# A nanobody against a Paenibacillus SpoVT-AbrB domain-containing protein

Target sequence: MQKKKYIRSLDEIGRFVLPKQLRKELHLGEKQMLEVFSDGERIIIEKYDNLEPCLVTGESTKANHTFAFGNGTVTLSPEGLEKLIEELSEYKKSHSDD

Starting nanobody: QVQLQESGGGLVQPGGSLRLSCAASGFTVGDSLMTWVRQAPEKGLEWVSTILPLGGTTYYKDSVKGRFTVSRDNAKNTLYLQMNSLKPEDAAQYYCAALKFDRSIGAIYRGQGTQVTVSS

A model of the two together, with the target as the first chain:
């Protein structure tokens, strides 16, 4: 797979445009936070993700999803979400009329 | 009114033990997902352990497995964290938290915390 290369110039106050194709490939939408740091002669730009641990399992991976709850948010991994669904399904059974 | 009150923190030497308690009111501990988190100075909240309502399955952060035990007493409506073989890196403010499943909306509650200090 050929490595893509983009050429940009800095303006007088140090701005440049992240190429649109890169933004699409990495799913960088408007307001996406980025971490910026140097590594030798390189500038590294990384997606700044909130790697909050899963409420159920404690996993801190990019596969986690954050959900809104009435007074806050809950972060769940795929495994944590499945366990929560199992708990909700059991709760529904014990509170349903047959 | 939902409330969570942590207690049992204190000063302990490395290798020592503490048992934290989280007394709940306004909801049933056994019907909720209960979790322990901690926060050391200059650090974010760190997940420690979770106990599920159904079956009581438990989960632990790798660095505390074998040393910490989460449990609950439904008759006293209280969550516990037994901490053995404590290390300096375990020193933190410990909070219990609950995820309730209400008919209207889910809700998350957290207590005020209890301090654990580990020093020789």
């Amino acid at each position: 797979m050929q490595k893509k290369k983009y050429i940009r110039s800095l303006d007088e106050i140090g701005r440049f445009v992240l190429p649109k194709q890169l933004r699409k490939e990495l799913h960088l939408g408007e307001k996406q936070m980025l971490e910026v740091f140097s590594d030798g002669e390189r500038i590294i730009i990384e997606k700044y993700d909130n790697l909050e641990p899963c409420l159920v399992t404690g996993e801190s991976t990019k596969a986690n999803h954050t959900f809104a709850f009435g007074n806050g948010t809950v972060t769940l991994s795929p495994e944590g979400l499945e366990k929560l669904i199992e708990e909700l399904s059991e709760y529904k059974k014990s509170h349903s009329d047959d | 009114q939902v409330q969570l009150q942590e207690s049992g923190g204190g000063l302990v030497q490395p290798g020592g033990s503490l048992r934290l308690s989280c007394a709940a009111s306004g909801f049933t501990v056994g019907d909720s997902l209960m979790t322990w988190v901690r926060q050391a100075p200059e650090k974010g909240l760190e997940w420690v352990s979770t106990i599920l309502p159904l079956g009581g399955t438990t989960y632990y952060k790798d660095s505390v497995k074998g040393r910490f035990t989460v449990s609950r007493d439904n008759a006293k409506n209280t969550l516990y964290l037994q901490m053995n073989s404590l290390k300096p890196e375990d020193a933190a403010q410990y909070y219990c938290a609950a995820l309730k499943f209400d008919r209207s909306i889910g809700a998350i509650y957290r207590g005020q915390g209890t301090q654990v200090t580990v020093s020789s």

The site combines the target's Pro53–Gly58 and Phe69–Asn71 loops, a strand bearing Val74, and a helical face presenting Leu84, Glu87, Leu88, Tyr91 and His95. The binder meets it with all three complementarity-determining regions (CDRs) and framework Trp47. Numbering is sequential along each chain and follows no antibody scheme.

All structures here are computed, so every effect on binding is a prediction rather than a measurement. Each trial edits the best binder so far, the incumbent, and is compared with it.

## CDR3 and its neighbours

Problem 1. Binder Lys100 has no steady target contact, and Gly106 grazes target Phe69, Gly70 and Asn71. What does p.Lys100Val + p.Gly106Pro do?

Solution. The pair is predicted to be beneficial and becomes the incumbent. Val100 also lacks steady contacts, while Pro106 rests against target Phe69 and forms a backbone hydrogen bond with Gly70. Binder Leu99 gains target Leu84, and binder Ile108 gains target Leu55. Proline may stiffen the loop in a useful shape, though either edit could contribute.

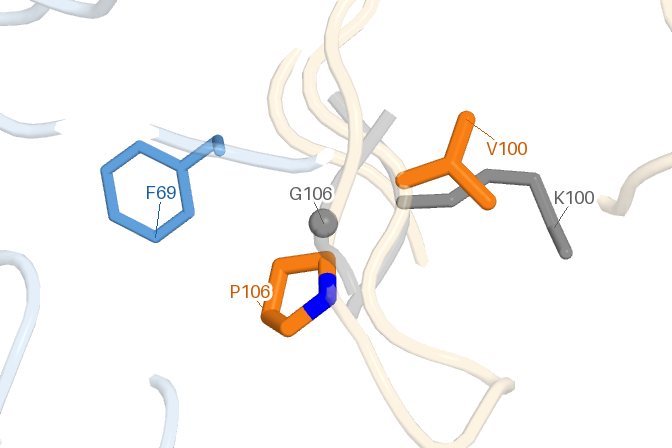
p.Lys100Val + p.Gly106Pro near target Phe69, with old side chains gray, new ones orange and target residues blue. The close-ups each come from a single predicted structure, whose polar contacts are dashed; the text goes by what most predictions agree on, which may be fewer bonds.

Problem 2. Binder Phe101 lies against target Leu88 and Tyr91, while Ile105 brushes target Gly70. How does p.Phe101Arg + p.Ile105Arg fare?

Solution. It ranks far worse, with no reliable pose. A charge against the helix's nonpolar side chains is plausibly costly, but neither edit is isolated.

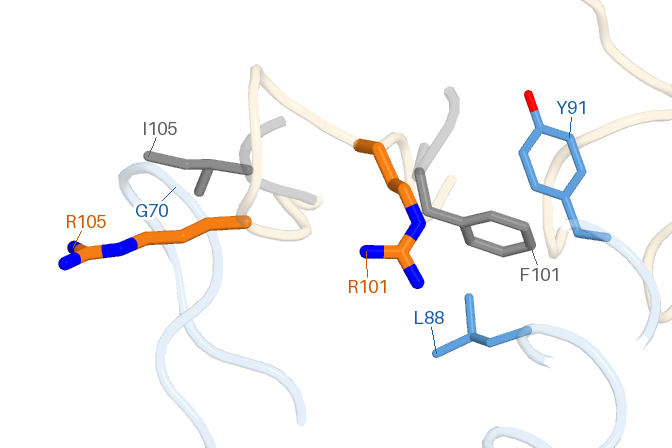
p.Phe101Arg + p.Ile105Arg laid onto the incumbent's pose, with target Gly70, Leu88 and Tyr91.

Problem 3. Binder Thr35, in CDR1, contacts target Leu55, and Pro106 meets target Phe69 and Gly70. What follows from p.Thr35Asp + p.Pro106Arg?

Solution. The variant is predicted to bind far worse, and its placement is uncertain. Burying a carboxylate beside leucine or losing proline's rigidity could be responsible.

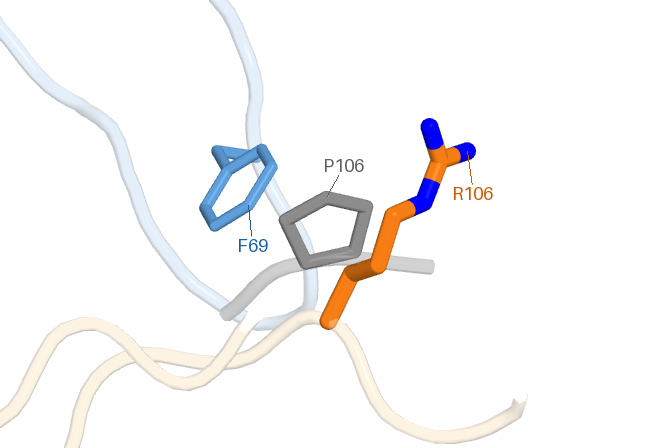
p.Pro106Arg beside target Phe69.

Problem 4. Binder Phe101 touches target Leu88 and Tyr91, and Pro106 touches target Phe69 and Gly70. Where does p.Phe101Glu + p.Pro106His rank?

Solution. It comes out far behind in the prediction, without a dependable structure. Both edits put polar groups at nonpolar contacts, which may explain the loss.

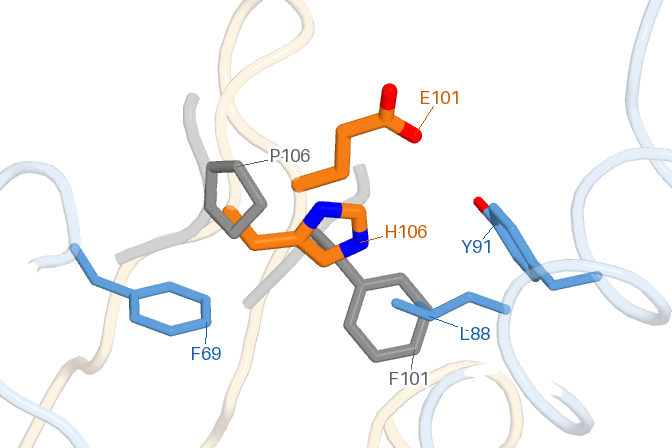
p.Phe101Glu + p.Pro106His with target Phe69, Leu88 and Tyr91.

## CDR1 and the target helix

Problem 5. Binder Asp31 leans on target Tyr91, which binder Asp102 in CDR3 only skims. What is the effect of p.Asp31Tyr + p.Asp102Thr?

Solution. It ranks worse. Tyr31 reaches target Tyr91 and His95, and Thr102 still skims Tyr91, but binder Phe101 loses that tyrosine. The added contact may come at the expense of a more useful one.

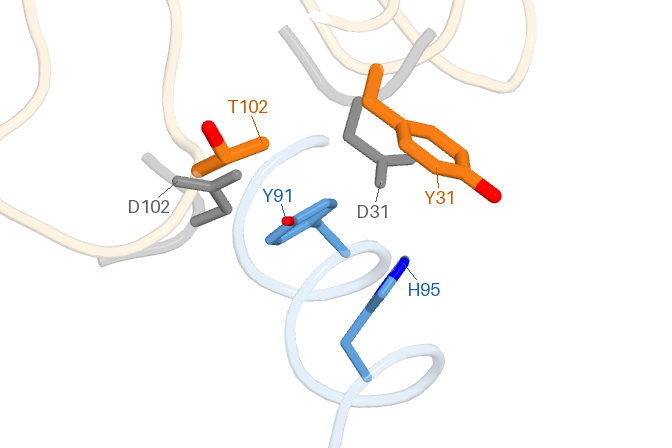
p.Asp31Tyr + p.Asp102Thr with target Tyr91 and His95.

Problem 6. With binder Asp31 on target Tyr91, and Pro106 on target Phe69 and Gly70, how does p.Asp31Ile + p.Pro106Tyr compare?

Solution. The pair is predicted to be deleterious, and no trustworthy pose emerges. Tyrosine cannot constrain the backbone as proline does, which is one possible cause.

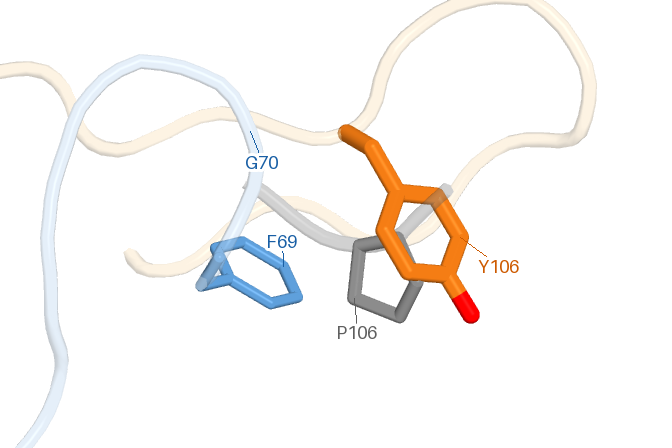
p.Pro106Tyr beside target Phe69 and Gly70.

Problem 7. Binder Asp31 contacts target Tyr91, and Leu52 in CDR2 contacts target Glu87. What does p.Asp31Phe + p.Leu52Val do?

Solution. It is predicted to bind worse, with its contacts unresolved. Valine may fall short of the helix, or phenylalanine may crowd it.

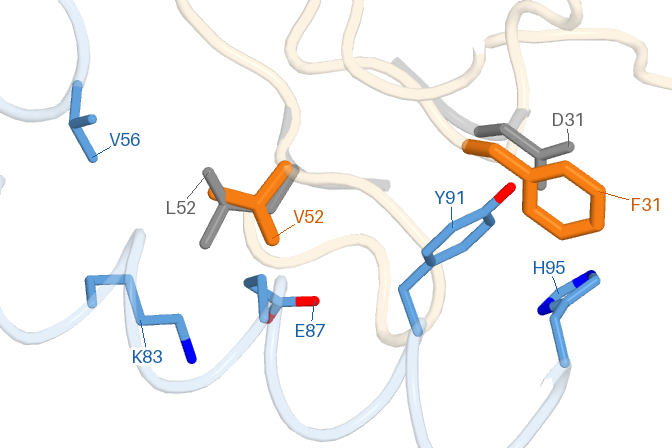
p.Asp31Phe + p.Leu52Val with target Val56, Lys83, Glu87, Tyr91 and His95.

Problem 8. Binder Asp31 sits against target Tyr91, while Ala107 in CDR3 grazes target Phe69 and Gly70. How does p.Asp31His + p.Ala107Ile fare?

Solution. It ranks far worse and cannot be placed reliably. Isoleucine may be too bulky beside the target loop, although histidine's share is unknown.

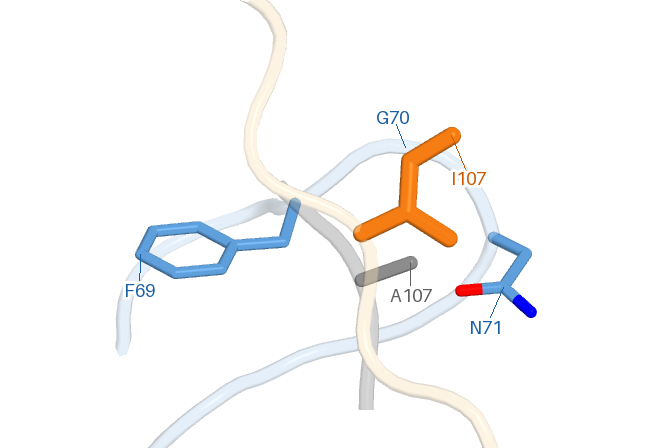
p.Ala107Ile beside target Phe69, Gly70 and Asn71.

## The target loops and adjoining helix

Problem 9. Binder Tyr59 in CDR2 covers target Val56 and Thr57, and Phe101 meets target Leu88 and Tyr91. What follows from p.Tyr59Gln + p.Phe101Met?

Solution. The edits are predicted to destabilize the complex greatly, leaving no clear pose. Flexible chains probably replace the two flat rings poorly.

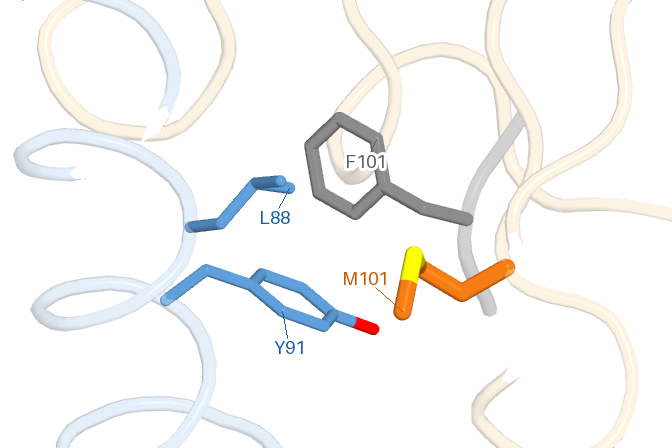
p.Phe101Met with target Leu88 and Tyr91.

Problem 10. Binder Leu33 in CDR1 touches target Leu55, and Phe101 touches target Leu88 and Tyr91. Where does p.Leu33Arg + p.Phe101Leu rank?

Solution. It falls far behind in the prediction, and its geometry is uncertain. Charge in a nonpolar patch and the loss of an aromatic ring are both plausible causes.

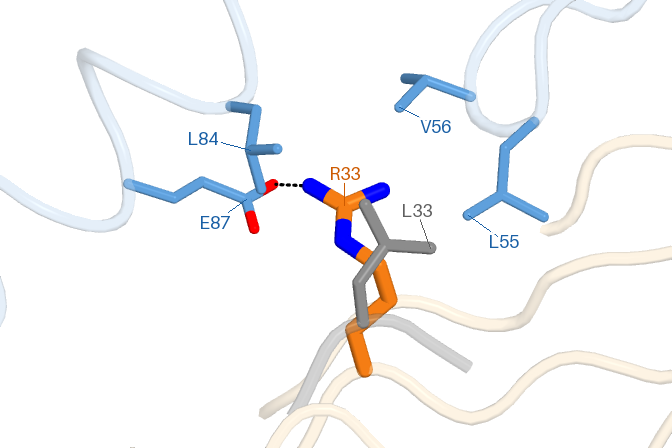
p.Leu33Arg among target Leu55, Val56, Leu84 and Glu87.

Problem 11. Binder Ile105 in CDR3 makes only glancing contact with target Gly70. What does p.Ile105Gly do?

Solution. It ranks worse, with no dependable pose. So faint a contact hardly explains this; glycine may instead make CDR3 too flexible.

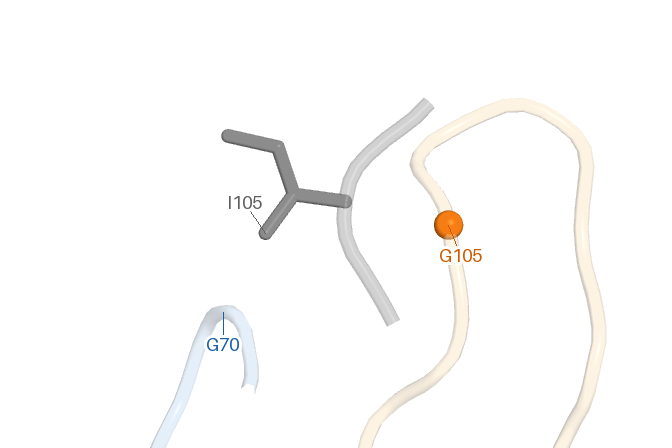
p.Ile105Gly beside target Gly70.

Problem 12. Binder Thr50 in CDR2 hydrogen-bonds to the backbone of target Leu55 and lies against Val56. How does p.Thr50Leu compare?

Solution. This single edit is predicted to be strongly deleterious, and the binder has no reliable placement. Leucine is larger and lacks a hydroxyl, so it probably crowds the site while forfeiting the hydrogen bond.

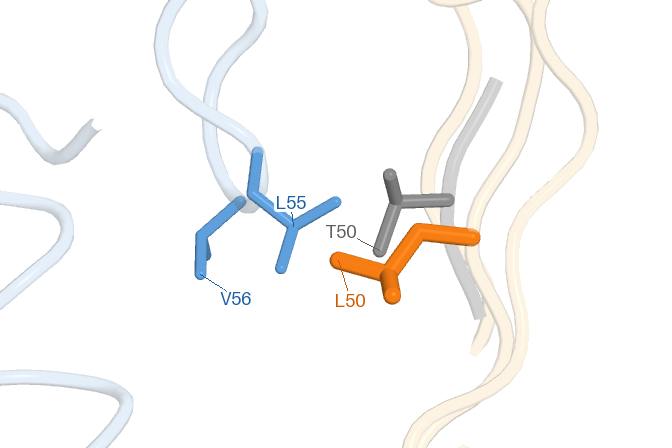
p.Thr50Leu with target Leu55 and Val56.

Problem 13. Binder Thr35 meets target Leu55, and Leu52 meets target Glu87. What is the effect of p.Thr35Phe + p.Leu52Arg?

Solution. The variant is predicted to bind far worse, with no credible pose. Arginine could in principle pair with glutamate, but either larger side chain may fail to fit.

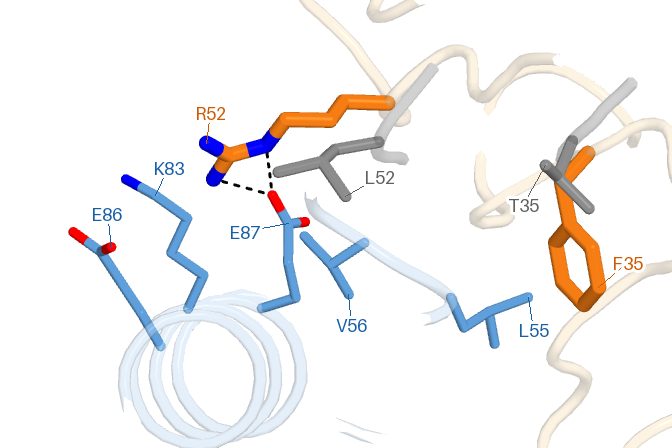
p.Thr35Phe + p.Leu52Arg with target Leu55, Val56, Lys83, Glu86 and Glu87.

Problem 14. Binder Leu52 rests on target Glu87, while Ala107 brushes target Phe69 and Gly70. How does p.Leu52Lys + p.Ala107Tyr fare?

Solution. It ranks far worse, and its contacts cannot be assigned. Tyrosine may crowd the target loop, and any attraction between lysine and glutamate appears insufficient to compensate.

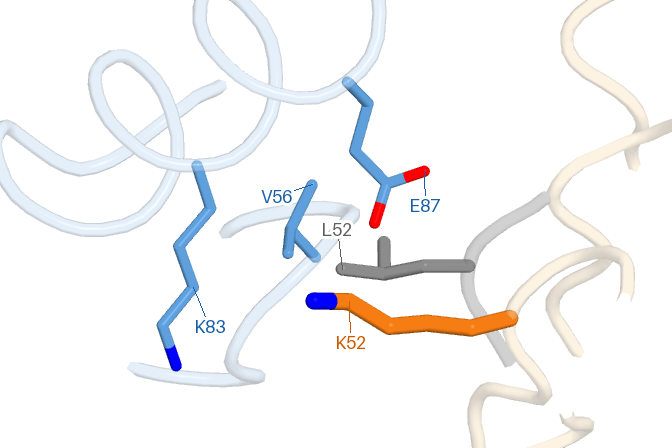
p.Leu52Lys with target Val56, Lys83 and Glu87.

Problem 15. Binder Ala107 lightly touches target Phe69 and Gly70. What does p.Ala107Val do alone?

Solution. It is predicted to destabilize the complex greatly and yields no reliable pose. Even a small branched side chain seems too much here, consistent with the isoleucine and tyrosine variants.

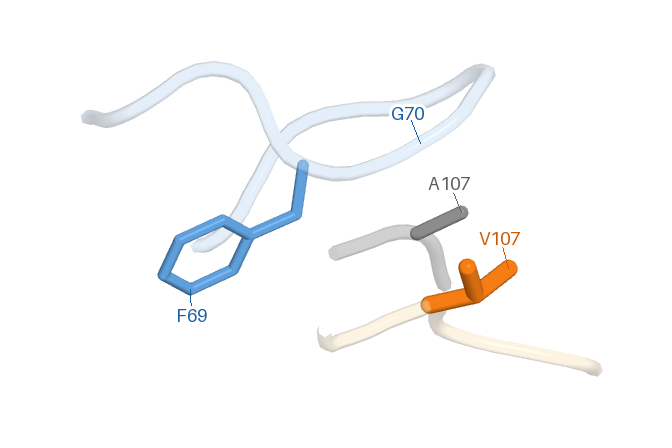
p.Ala107Val beside target Phe69 and Gly70.

Problem 16. Binder Leu52 contacts target Glu87, and Phe101 contacts target Leu88 and Tyr91. Where does p.Leu52Ile + p.Phe101Arg rank?

Solution. It comes out far behind in the prediction, with uncertain placement. Arginine is the more drastic change and the likelier cause, though isoleucine's different branching could also matter.

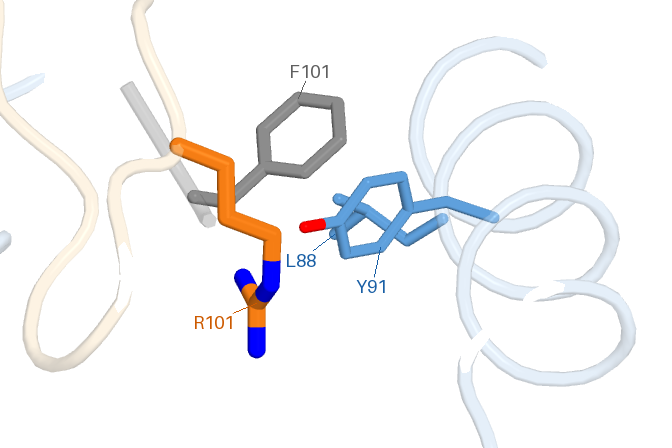
p.Phe101Arg with target Leu88 and Tyr91.

## Where CDR1 and CDR3 share the site

Problem 17. Binder Asp31 lies against target Tyr91, and Ala107 grazes target Phe69 and Gly70. What follows from p.Asp31Ala + p.Ala107Gly?

Solution. The pair ranks better and is carried forward. Ala31 has no steady contact, while Gly107 skims target Phe69, Gly70 and Asn71. Binder Leu99, Phe101 and Pro106 gain packing against target Val74, Phe69 and Gly70, respectively. Binder Leu54, Leu99 and Phe101 lose target Glu90, Leu84 and Tyr91. Glycine may let CDR3 settle closer to the target loop, which fits the larger residues tried at 107, but its effect is not isolated.

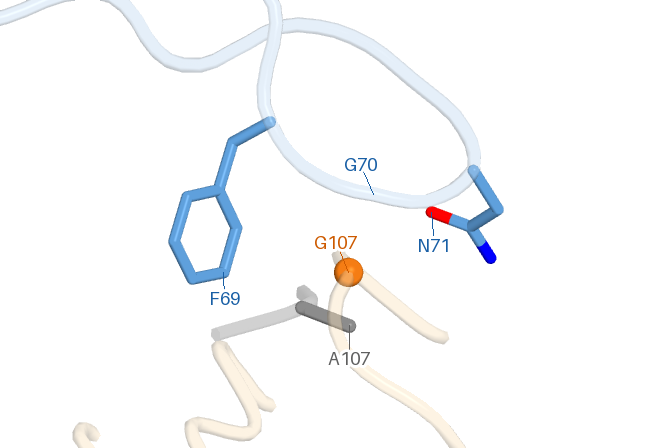
p.Ala107Gly beside target Phe69, Gly70 and Asn71.

Problem 18. Binder Ala31 has no steady partner, and Leu33 now touches target Leu55 and Leu84. How does p.Ala31Asp + p.Leu33Phe compare?

Solution. It is predicted to stabilize the complex and becomes the incumbent. The restored Asp31 contacts target Tyr91 and hydrogen-bonds to His95, while Phe33 meets target Val56, Leu84 and Glu87. Target Glu87 also gains binder Phe101 and a hydrogen bond from the backbone of binder Leu54, but loses binder Leu52. Binder Trp47 gains target Val56, whereas binder Leu54 and Leu99 lose target Tyr91 and Val74. The hydrogen bonds, the rearranged packing or both may account for the gain.

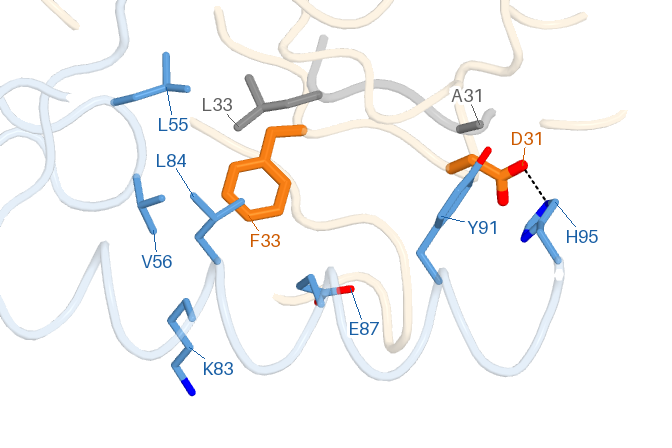
p.Ala31Asp + p.Leu33Phe with target Leu55, Val56, Leu84, Glu87, Tyr91 and His95.

Problem 19. Binder Phe33 lies against target Val56, Leu84 and Glu87. What does p.Phe33Pro do?

Solution. The variant is predicted to bind better and is kept. Pro33 only grazes target Leu84, binder Leu99 regains that leucine, and binder Trp47 loses target Val56. The contacts alone do not explain the gain; proline may steady CDR1 or leave room for Leu99.

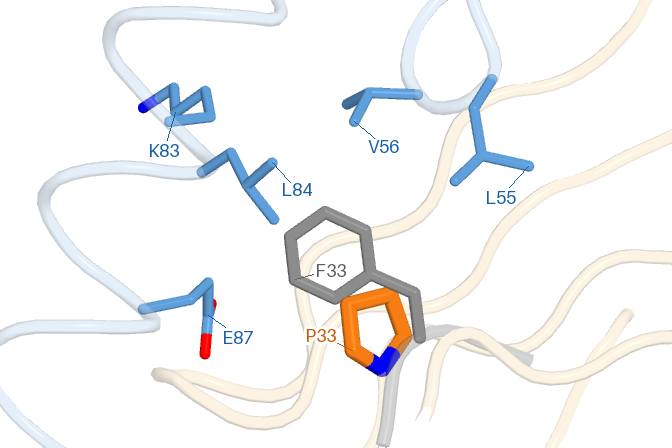
p.Phe33Pro among target Leu55, Val56, Lys83, Leu84 and Glu87.

## The whole interface

Best design overall: QVQLQESGGGLVQPGGSLRLSCAASGFTVGDSPMTWVRQAPEKGLEWVSTILPLGGTTYYKDSVKGRFTVSRDNAKNTLYLQMNSLKPEDAAQYYCAALVFDRSIPGIYRGQGTQVTVSS

Relative to the start, it carries p.Leu33Pro + p.Lys100Val + p.Gly106Pro + p.Ala107Gly. It ranks far better, and its interface is predicted with confidence.

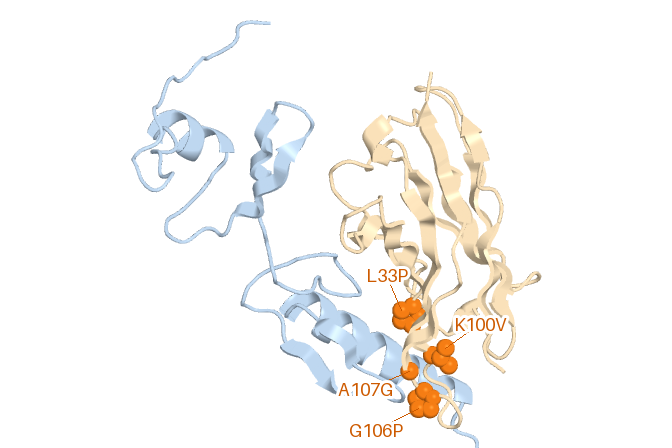
The whole final complex, with the target pale blue, the binder pale orange and side chains that differ from the start as orange spheres.

At the target's Pro53–Gly58 loop, the predictions favor small threonines at binder 35 and 50, accompanied by aromatic Trp47 and Tyr59 and aliphatic Leu52. Binder Thr50 and Trp47 both hydrogen-bond to the backbone of target Leu55.

Along the helix, they favor nonpolar packing edged by hydrogen bonds. Binder Leu99 bridges target Leu55, Phe69 and Leu84, while binder Phe101 spans target Phe69, Leu84, Glu87, Leu88 and Tyr91. Binder Asp31 bonds to target His95, the backbone of binder Leu54 to target Glu87, and binder Arg103 to the backbone of target Asp98 beyond the helix. At binder 33, proline outranks phenylalanine despite touching less.

At the target's Phe69–Asn71 loop, backbone shape appears to matter most. The favored binder has rigid Pro106 followed by compact Gly107, with the backbones of Pro106 and Ile108 bonding to target Asn71.

Single edits argue against leucine at binder 50, glycine at 105 and added bulk at 107. Paired edits suggest, less firmly, avoiding charge at 33 or 35, bulk at 31 or 35, and replacement of Leu52, Tyr59, Phe101 or Pro106.